Editing a nanobody against a DUF2019 domain protein

The target is a DUF2019 domain-containing protein from Pseudobutyrivibrio: MTKIKSIEEIISIFSDFAEIKRDVFEGGDYKKLNRYEKKLVKIFKSFEENEEYGYYCIDELLNSHDIVILNKVATYCLALNYRVDDAENILRNIRDSKECGMSSLEAKWSLESWKKNGKFVIYRI

The starting nanobody, numbered sequentially along its chain, is: EVQLVESGGGLVQAGGSLRLSCVASGIDIEDNIMAWYRQPPGNERDWVATIYREDTMYADSVKGRFTVSRDNAKNTLYLQMNSLEPEDTATYYCWDYQNDIWGQGTLVTVSS

Computed backbone of the complex, before any changes:
Amino acid sequence: MTKIKSIEEIISIFSDFAEIKRDVFEGGDYKKLNRYEKKLVKIFKSFEENEEYGYYCIDELLNSHDIVILNKVATYCLALNYRVDDAENILRNIRDSKECGMSSLEAKWSLESWKKNGKFVIYRI
Amino acid sequence: EVQLVESGGGLVQAGGSLRLSCVASGIDIEDNIMAWYRQPPGNERDWVATIYREDTMYADSVKGRFTVSRDNAKNTLYLQMNSLEPEDTATYYCWDYQNDIWGQGTLVTVSS
Repeated sequence: MTKIKSIEEIISIFSDFAEIKRDVFEGGDYKKLNRYEKKLVKIFKSFEENEEYGYYCIDELLNSHDIVILNKVATYCLALNYRVDDAENILRNIRDSKECGMSSLEAKWSLESWKKNGKFVIYRI
Repeated sequence: EVQLVESGGGLVQAGGSLRLSCVASGIDIEDNIMAWYRQPPGNERDWVATIYREDTMYADSVKGRFTVSRDNAKNTLYLQMNSLEPEDTATYYCWDYQNDIWGQGTLVTVSS
């Protein structure tokens, strides 16, 4: 039995992540984002270790209307080979949207890497 | 731990050149999507260039003047900046997209 976070806590952490990331791109504190990344690494590892829990959390996060969250969680889908067709569609929509700013470039990078390798590696340890 | 450290910034006259470095530790940048961003004083961060393996992309404002490259043996990302203009004045940051980690930045000031 391991410590896993409630779905409410997961949603809160991803919402905070999205806000922090937007703030960094507006000139905010990059150190805060770098520290928050450590939380995301642990969450992703818990999804790898607890497959049914991870899929549940991803499904809930994919209901988000926040483009930064959707972009990040779509990469989790690719990394875990879970709902890949949905993830590709999400990334294509973000890539092709002029309103998505920084997320549009990131989605393009993710799709190109995925197409080239047939896999997507994140949080290498 | 994953860490990115930029260096090579400084004061340069318009028309000059500068080479920025970003040394990575705790990761191997060879297979990562790596990018340069810049933040002009009082403004948001602007994308400059991206490299993934052999593929490079550039913002229109720097295309033809800037070249992104890497040295895998030194685990270092580079940005060669030529024909510098005062509007290139900014703090330049390197970024690892897959790890979502930023460096501390290096200041480039281009005087007219």

Every structure and binding outcome here is a computer prediction rather than a measurement.

1. The binder's D28, in CDR1, only grazes the target's R124. Would D28W make the predicted complex more or less stable than the starting design, our first baseline? Far less stable. No reliable binding arrangement emerges. Losing so faint a contact hardly explains that, so the bulky tryptophan may fit this loop poorly.

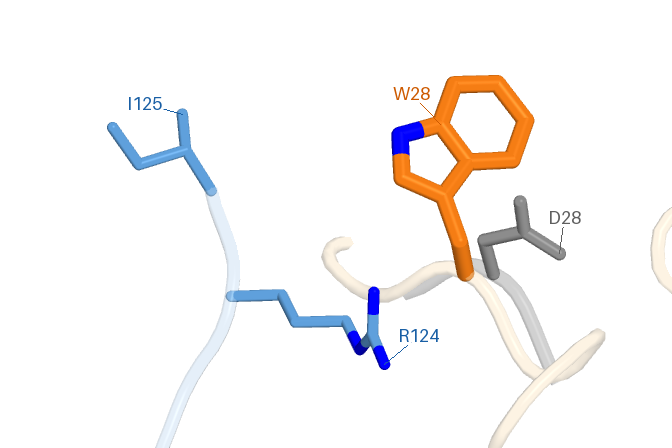
D28W near the target's R124 and I125, with the old side chain in gray, the new one in orange and target residues in blue. Only one of the repeated predictions is pictured each time, with dashes for its possible hydrogen bonds; only those that persist from model to model count as bonds in the text.

2. In CDR3, Y97 lies against the target's E106 and W109 and hydrogen-bonds to S110 and the E106 backbone, while I101 rests on N34 and E37. Does Y97A+I101F sacrifice predicted binding strength? Yes, it does. A97 makes no lasting contact, and F101 touches the target's N34 and K38. The missing tyrosine is a likely cause, though either edit could contribute.

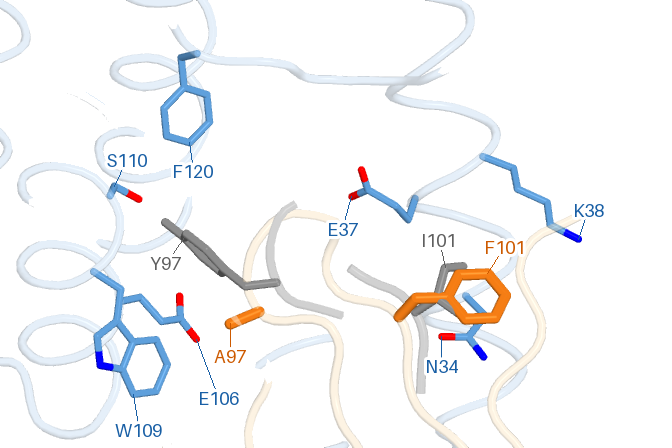
Y97A+I101F with the target's N34, E37, K38, E106, W109 and S110.

3. Y97H+I101D alters the same pair, by the target's W109 and E37 respectively. Should this mutant bind worse than the baseline? Yes, far worse in the prediction, with no dependable placement on the target. Histidine may not reproduce the tyrosine's bonds, and aspartate could repel the target's E37, but the effects can't be separated.

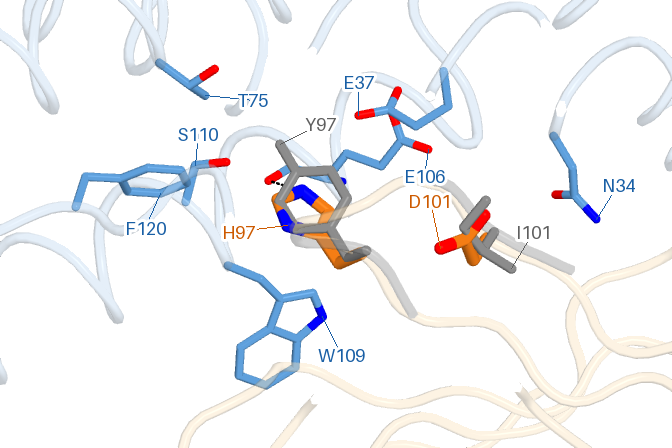
Y97H+I101D among the target's N34, E37, E106, W109 and S110.

4. The binder's D31, in CDR1, forms a salt bridge with the target's R124. With D31T, is the modelled complex more or less stable? About equally stable, and the baseline stays. Threonine has no persistent contact, suggesting that this bridge adds little, as is common when water can reach both charges.

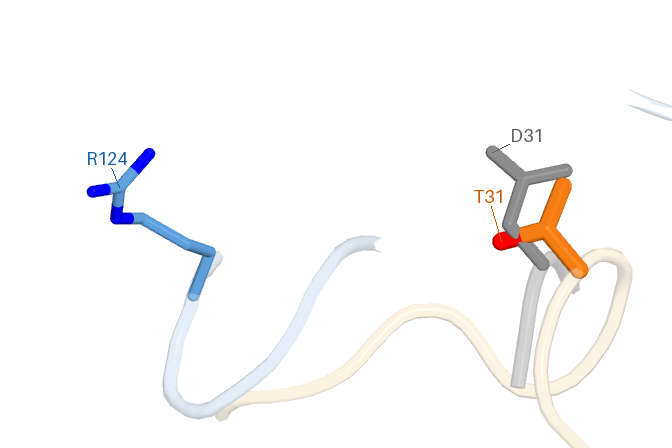
D31T beside the target's R124.

5. N99, in CDR3, just brushes the target's E37, Y123 and R124. Does N99S cost predicted strength? Yes, a great deal. The mutant finds no convincing position on the target. Those light contacts don't account for the drop, though serine may be too small to support the loop here.

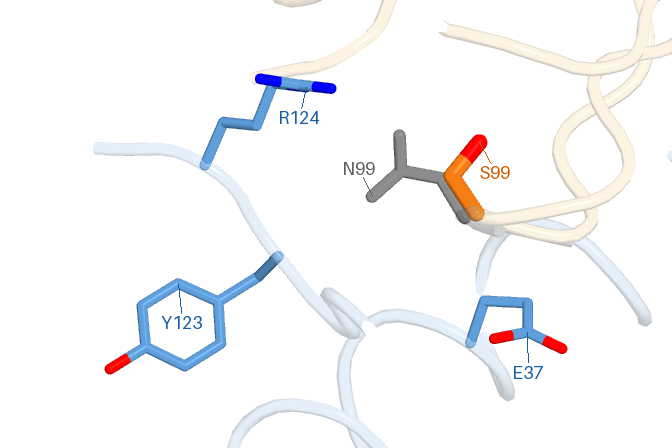
N99S near the target's E37, Y123 and R124.

6. CDR3's W95 presses against the target's K21, F25, E106 and W109, and I101 against N34 and E37. Is W95K+I101T expected to bind worse than the baseline? Yes, far worse, and its placement is too uncertain to read. Lysine removes an aromatic surface and may repel the target's K21, while threonine offers less packing. Either could be responsible.

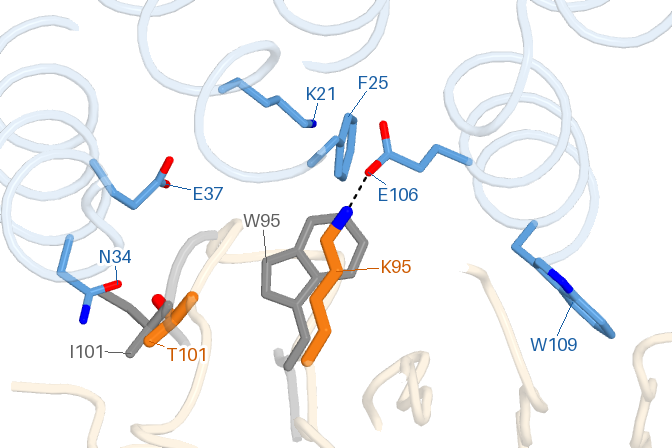
W95K+I101T with the target's K21, F25, N34, E37, E106 and W109.

7. Y52, in CDR2, sits on the target's S113 and hydrogen-bonds to both S113 and N117. Would Y52N leave the predicted complex more or less stable? More stable, so this becomes the baseline. N52 only skims the target's E112, S113 and K116, but the binder's I33 now reaches S113, A35 meets W109, and Q98 bonds to the V121 backbone. The smaller side chain probably lets its neighbours settle closer.

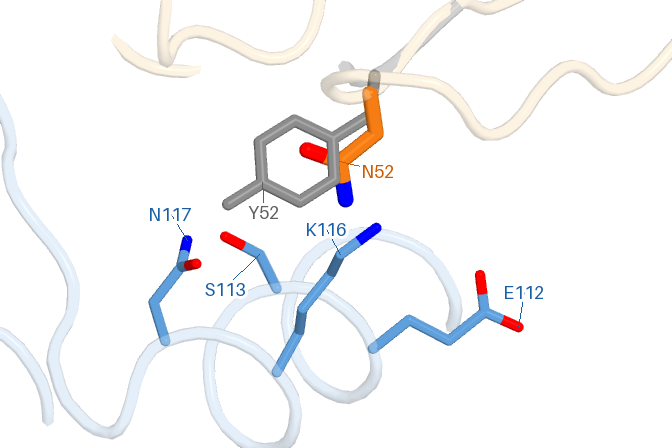
Y52N facing the target's E112, S113, K116 and N117.

8. CDR1's N32 has no consistent contact with the target. Does N32H give up computed binding strength? Yes, it binds worse in the prediction. Histidine reaches the target's V121, but the binder's R45 stops packing on F25, and its R53 comes near the like-charged K119. Small shifts elsewhere may outweigh the new contact.

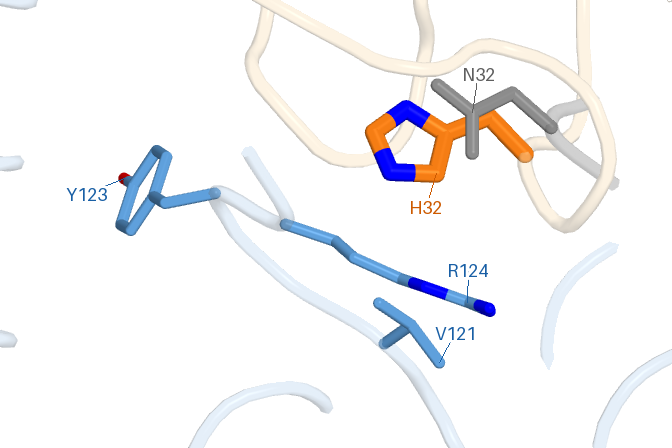
N32H near the target's V121, Y123 and R124.

9. CDR3's D100 forms salt bridges with the target's K21 and K72 and touches F17 and E37. Should we expect D100N to bind worse than the baseline? Yes, far worse. N100 touches and hydrogen-bonds to the target's E37, but the salt bridges are gone. Because asparagine is almost the same size as aspartate, the negative charge is very likely what matters.

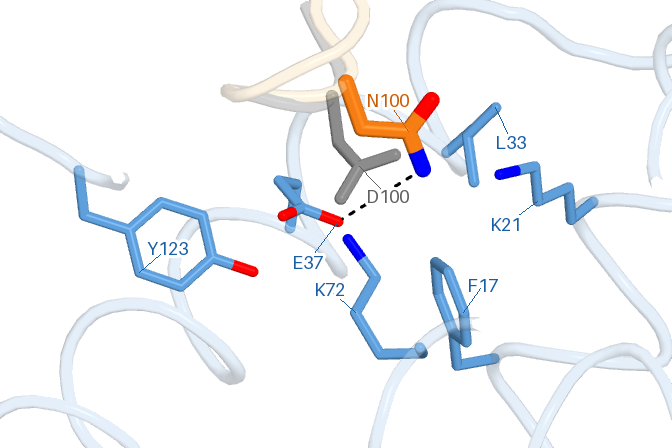
D100N among the target's F17, K21, E37 and K72.

10. The baseline's N52 lightly touches the target's E112, S113 and K116. Does N52K make the modelled complex more or less stable? Less stable. Lysine lies on the target's S113, and the binder's I33 loses its contact there. Like the original tyrosine, a long side chain at 52 seems to keep I33 from that spot.

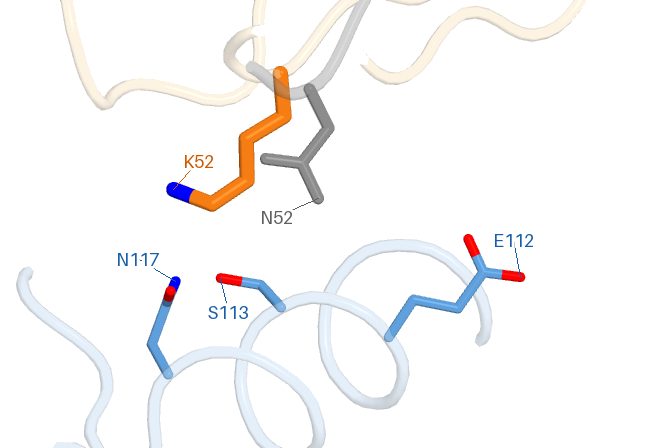
N52K beside the target's E112, S113 and N117.

11. In the baseline, W95 contacts the target's K21 and W109, while Q98 rests on F120 and bonds to the V121 backbone. Does W95Y+Q98N sacrifice predicted strength? No, strength improves, and both edits join the baseline. Y95 hydrogen-bonds to the target's K21 and lies against F25. N98 retains the glutamine's contacts and adds a backbone hydrogen bond to K72. The new bonds plausibly help, but neither edit can claim the gain alone.

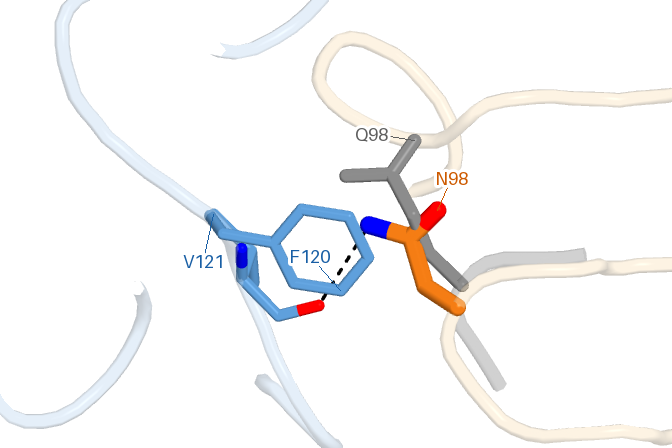
Q98N with the target's F120 and V121.

12. Y95 now bonds to the target's K21 and touches F25, while Y97 bonds to S110 and packs against E106, W109 and F120. Is Y95F+Y97F, which removes their hydroxyls, predicted to bind worse? Yes, worse than the baseline. F97 still packs well, F95 merely grazes the target's E106, and both hydrogen bonds disappear. At least one hydroxyl appears to matter.

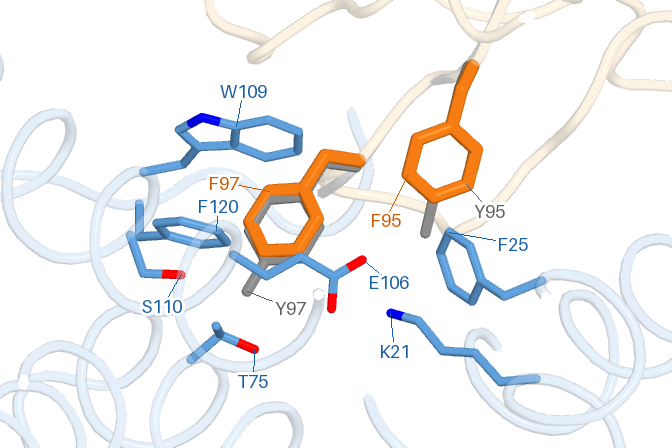
Y95F+Y97F with the target's K21, F25, E106, W109, S110 and F120.

13. In this baseline, the binder's N32 brushes the target's V121. Would N32H now make the computed complex more or less stable? About equally stable, so it isn't kept. Histidine again packs on V121, and the binder's N99 gains contact with the target's Y123 as I27 loses it. The contacts don't clearly explain the difference from mutant 8, but histidine helps in neither setting.

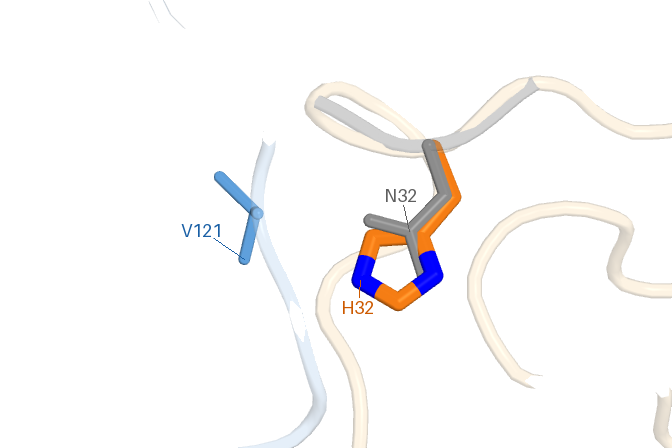
N32H next to the target's V121.

14. The binder's Y97 lies against the target's E106, W109 and F120 and bonds to S110. Does Y97R weaken predicted binding? Yes. Arginine hydrogen-bonds to the target's N71 and S110 and still touches E106, but it leaves W109 and F120 and approaches the positive K21. Polar bonds apparently can't replace the ring's packing, and charge repulsion may add to the cost.

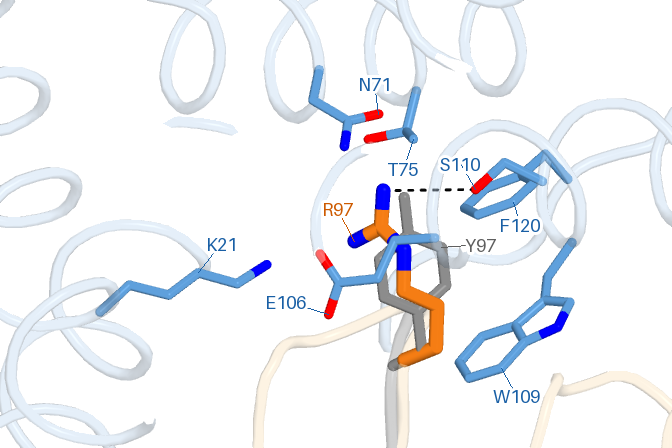
Y97R among the target's K21, N71, E106, W109, S110 and F120.

15. In CDR1, D28 now shares a backbone hydrogen bond with the target's R124, and I33 packs against W109 and S113. Should D28Y+I33V bind worse than the baseline? Yes, far worse by prediction. Y28 scarcely reaches R124, V33 keeps only W109, and the binder's framework residues Y37 and W47 both lose W109. The ring at 28 recalls mutant 1, but the shorter residue at 33 could also be to blame.

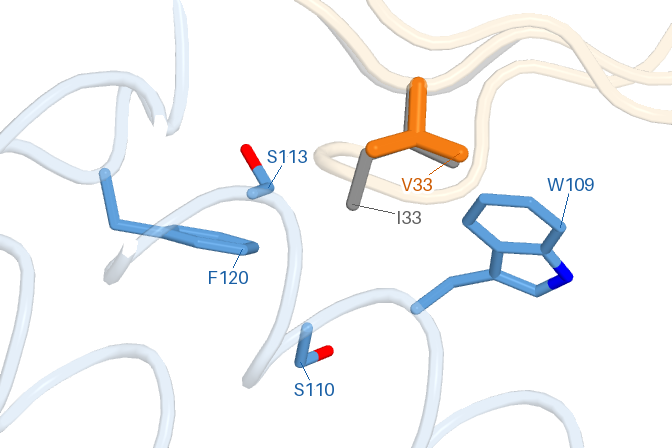
I33V with the target's W109, S110, S113 and F120.

16. I33A alone trims that side chain lying on the target's W109 and S113. Is the predicted complex more or less stable? Far less stable. Alanine still touches W109 but loses S113, and the binder's Y37 and W47 again come away from W109. A new salt bridge from its D28 to the target's R124 doesn't compensate. Isoleucine's bulk probably helps seat the surrounding residues.

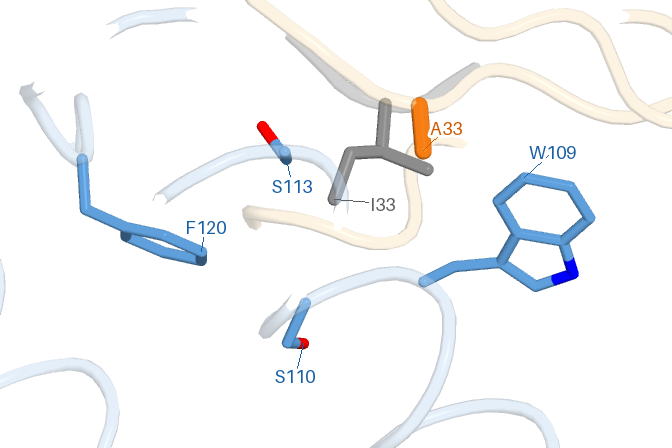
I33A with the target's W109, S110, S113 and F120.

17. CDR2's E54 forms a salt bridge with the target's K116, and N99 bonds to the Y123 backbone. Does E54A+N99Y sacrifice modelled strength? No, strength is about preserved, and the baseline stands. A54 hardly touches K116, while Y99 keeps the backbone bond and packs against the target's E37, V41 and Y123. A loss and a gain may cancel, or both edits may be neutral.

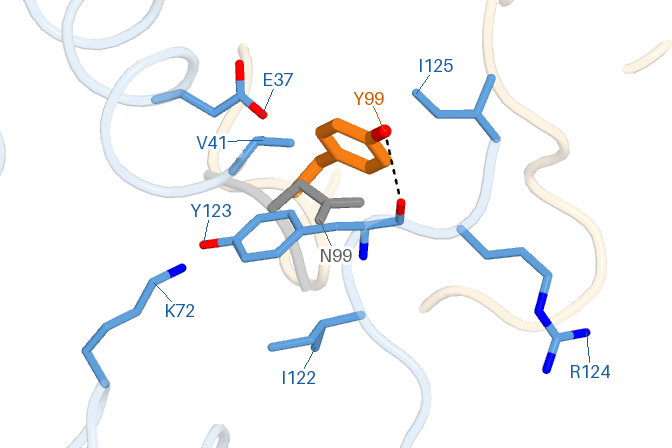
N99Y near the target's E37, V41, K72 and Y123.

18. N99F replaces the same asparagine, bonded to the target's Y123 backbone, and leaves E54 in place. Is it expected to bind worse than the baseline? No, it should bind better, and it becomes the baseline. F99 gives up the hydrogen bond but nestles against the target's E37, V41 and Y123, and the binder's V2 also reaches E37. Filling this partly hydrophobic patch is the likely benefit. It hints that E54A offset a gain in mutant 17, though that mutant had a different ring.

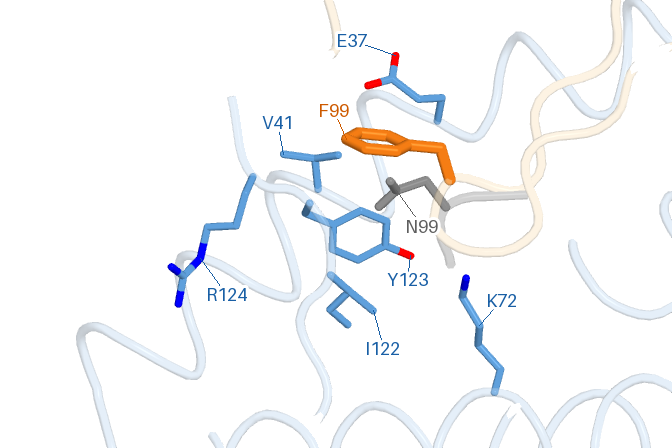
N99F near the target's E37, V41, K72 and Y123.

19. CDR2's T50 touches and hydrogen-bonds to the target's W109, while F99 covers E37, V41 and Y123. Would T50I+F99V make the predicted complex more or less stable? Far less stable. I50 still touches W109 but can't form the bond, V99 reaches only the target's I122, and the binder's Y37 and W47 lose W109. Both edits remove plausible supports, so the blame can't be divided.

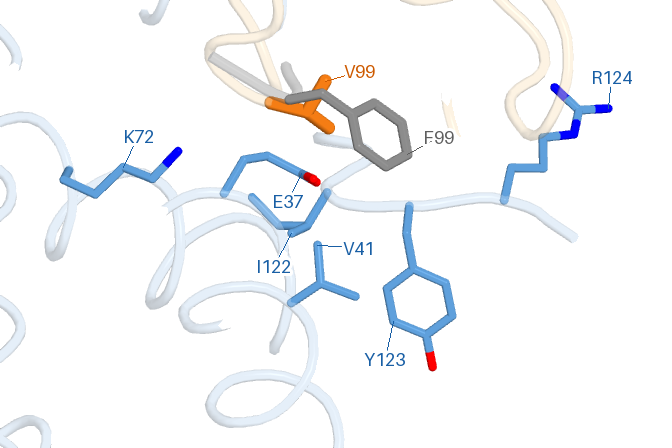
F99V with the target's E37, V41, I122 and Y123.

The best design overall is mutant 18, carrying Y52N+W95Y+Q98N+N99F. It is predicted to bind far better than the start, with a confidently modelled interface. Its sequence is: EVQLVESGGGLVQAGGSLRLSCVASGIDIEDNIMAWYRQPPGNERDWVATINREDTMYADSVKGRFTVSRDNAKNTLYLQMNSLEPEDTATYYCYDYNFDIWGQGTLVTVSS

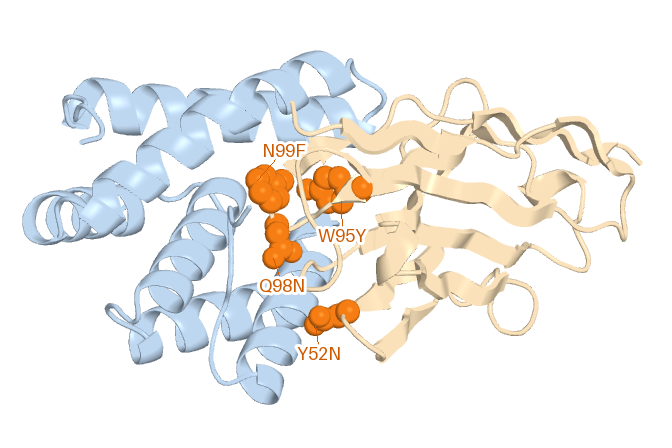
The final complex, with the target in pale blue, the binder in pale orange and side chains that differ from the start as orange spheres.

So what does this target want? The predictions favor close packing around its W109, supplied by the binder's I33, A35, Y37, W47, T50, M57 and Y97. Position 33 does best with isoleucine's hydrophobic bulk, and position 52 with a compact asparagine that appears to leave it room. The binder's R45 and W102 cover the target's V24 and F25, though these framework residues are never varied here.

In CDR3, the predictions favor a negative charge at 100 for the target's K21 and K72, and phenylalanine at 99 for the patch formed by E37, V41 and Y123. Tyrosines at 95 and 97 combine ring packing with hydrogen bonds to the target's K21 and S110. Asparagine at 98 bonds to the target's V121 backbone and isoleucine at 101 rests on N34 and E37, although neither position is tested alone.

The predictions argue against neutralizing D100, shrinking I33, putting serine at 99, placing lysine at 52 or arginine at 97, and adding a large ring at 28. They also favor judging an edit by its effect on the whole interface: the binder's D31 can lose its salt bridge at little predicted cost, while several far weaker designs share the loss of framework contact with the target's W109.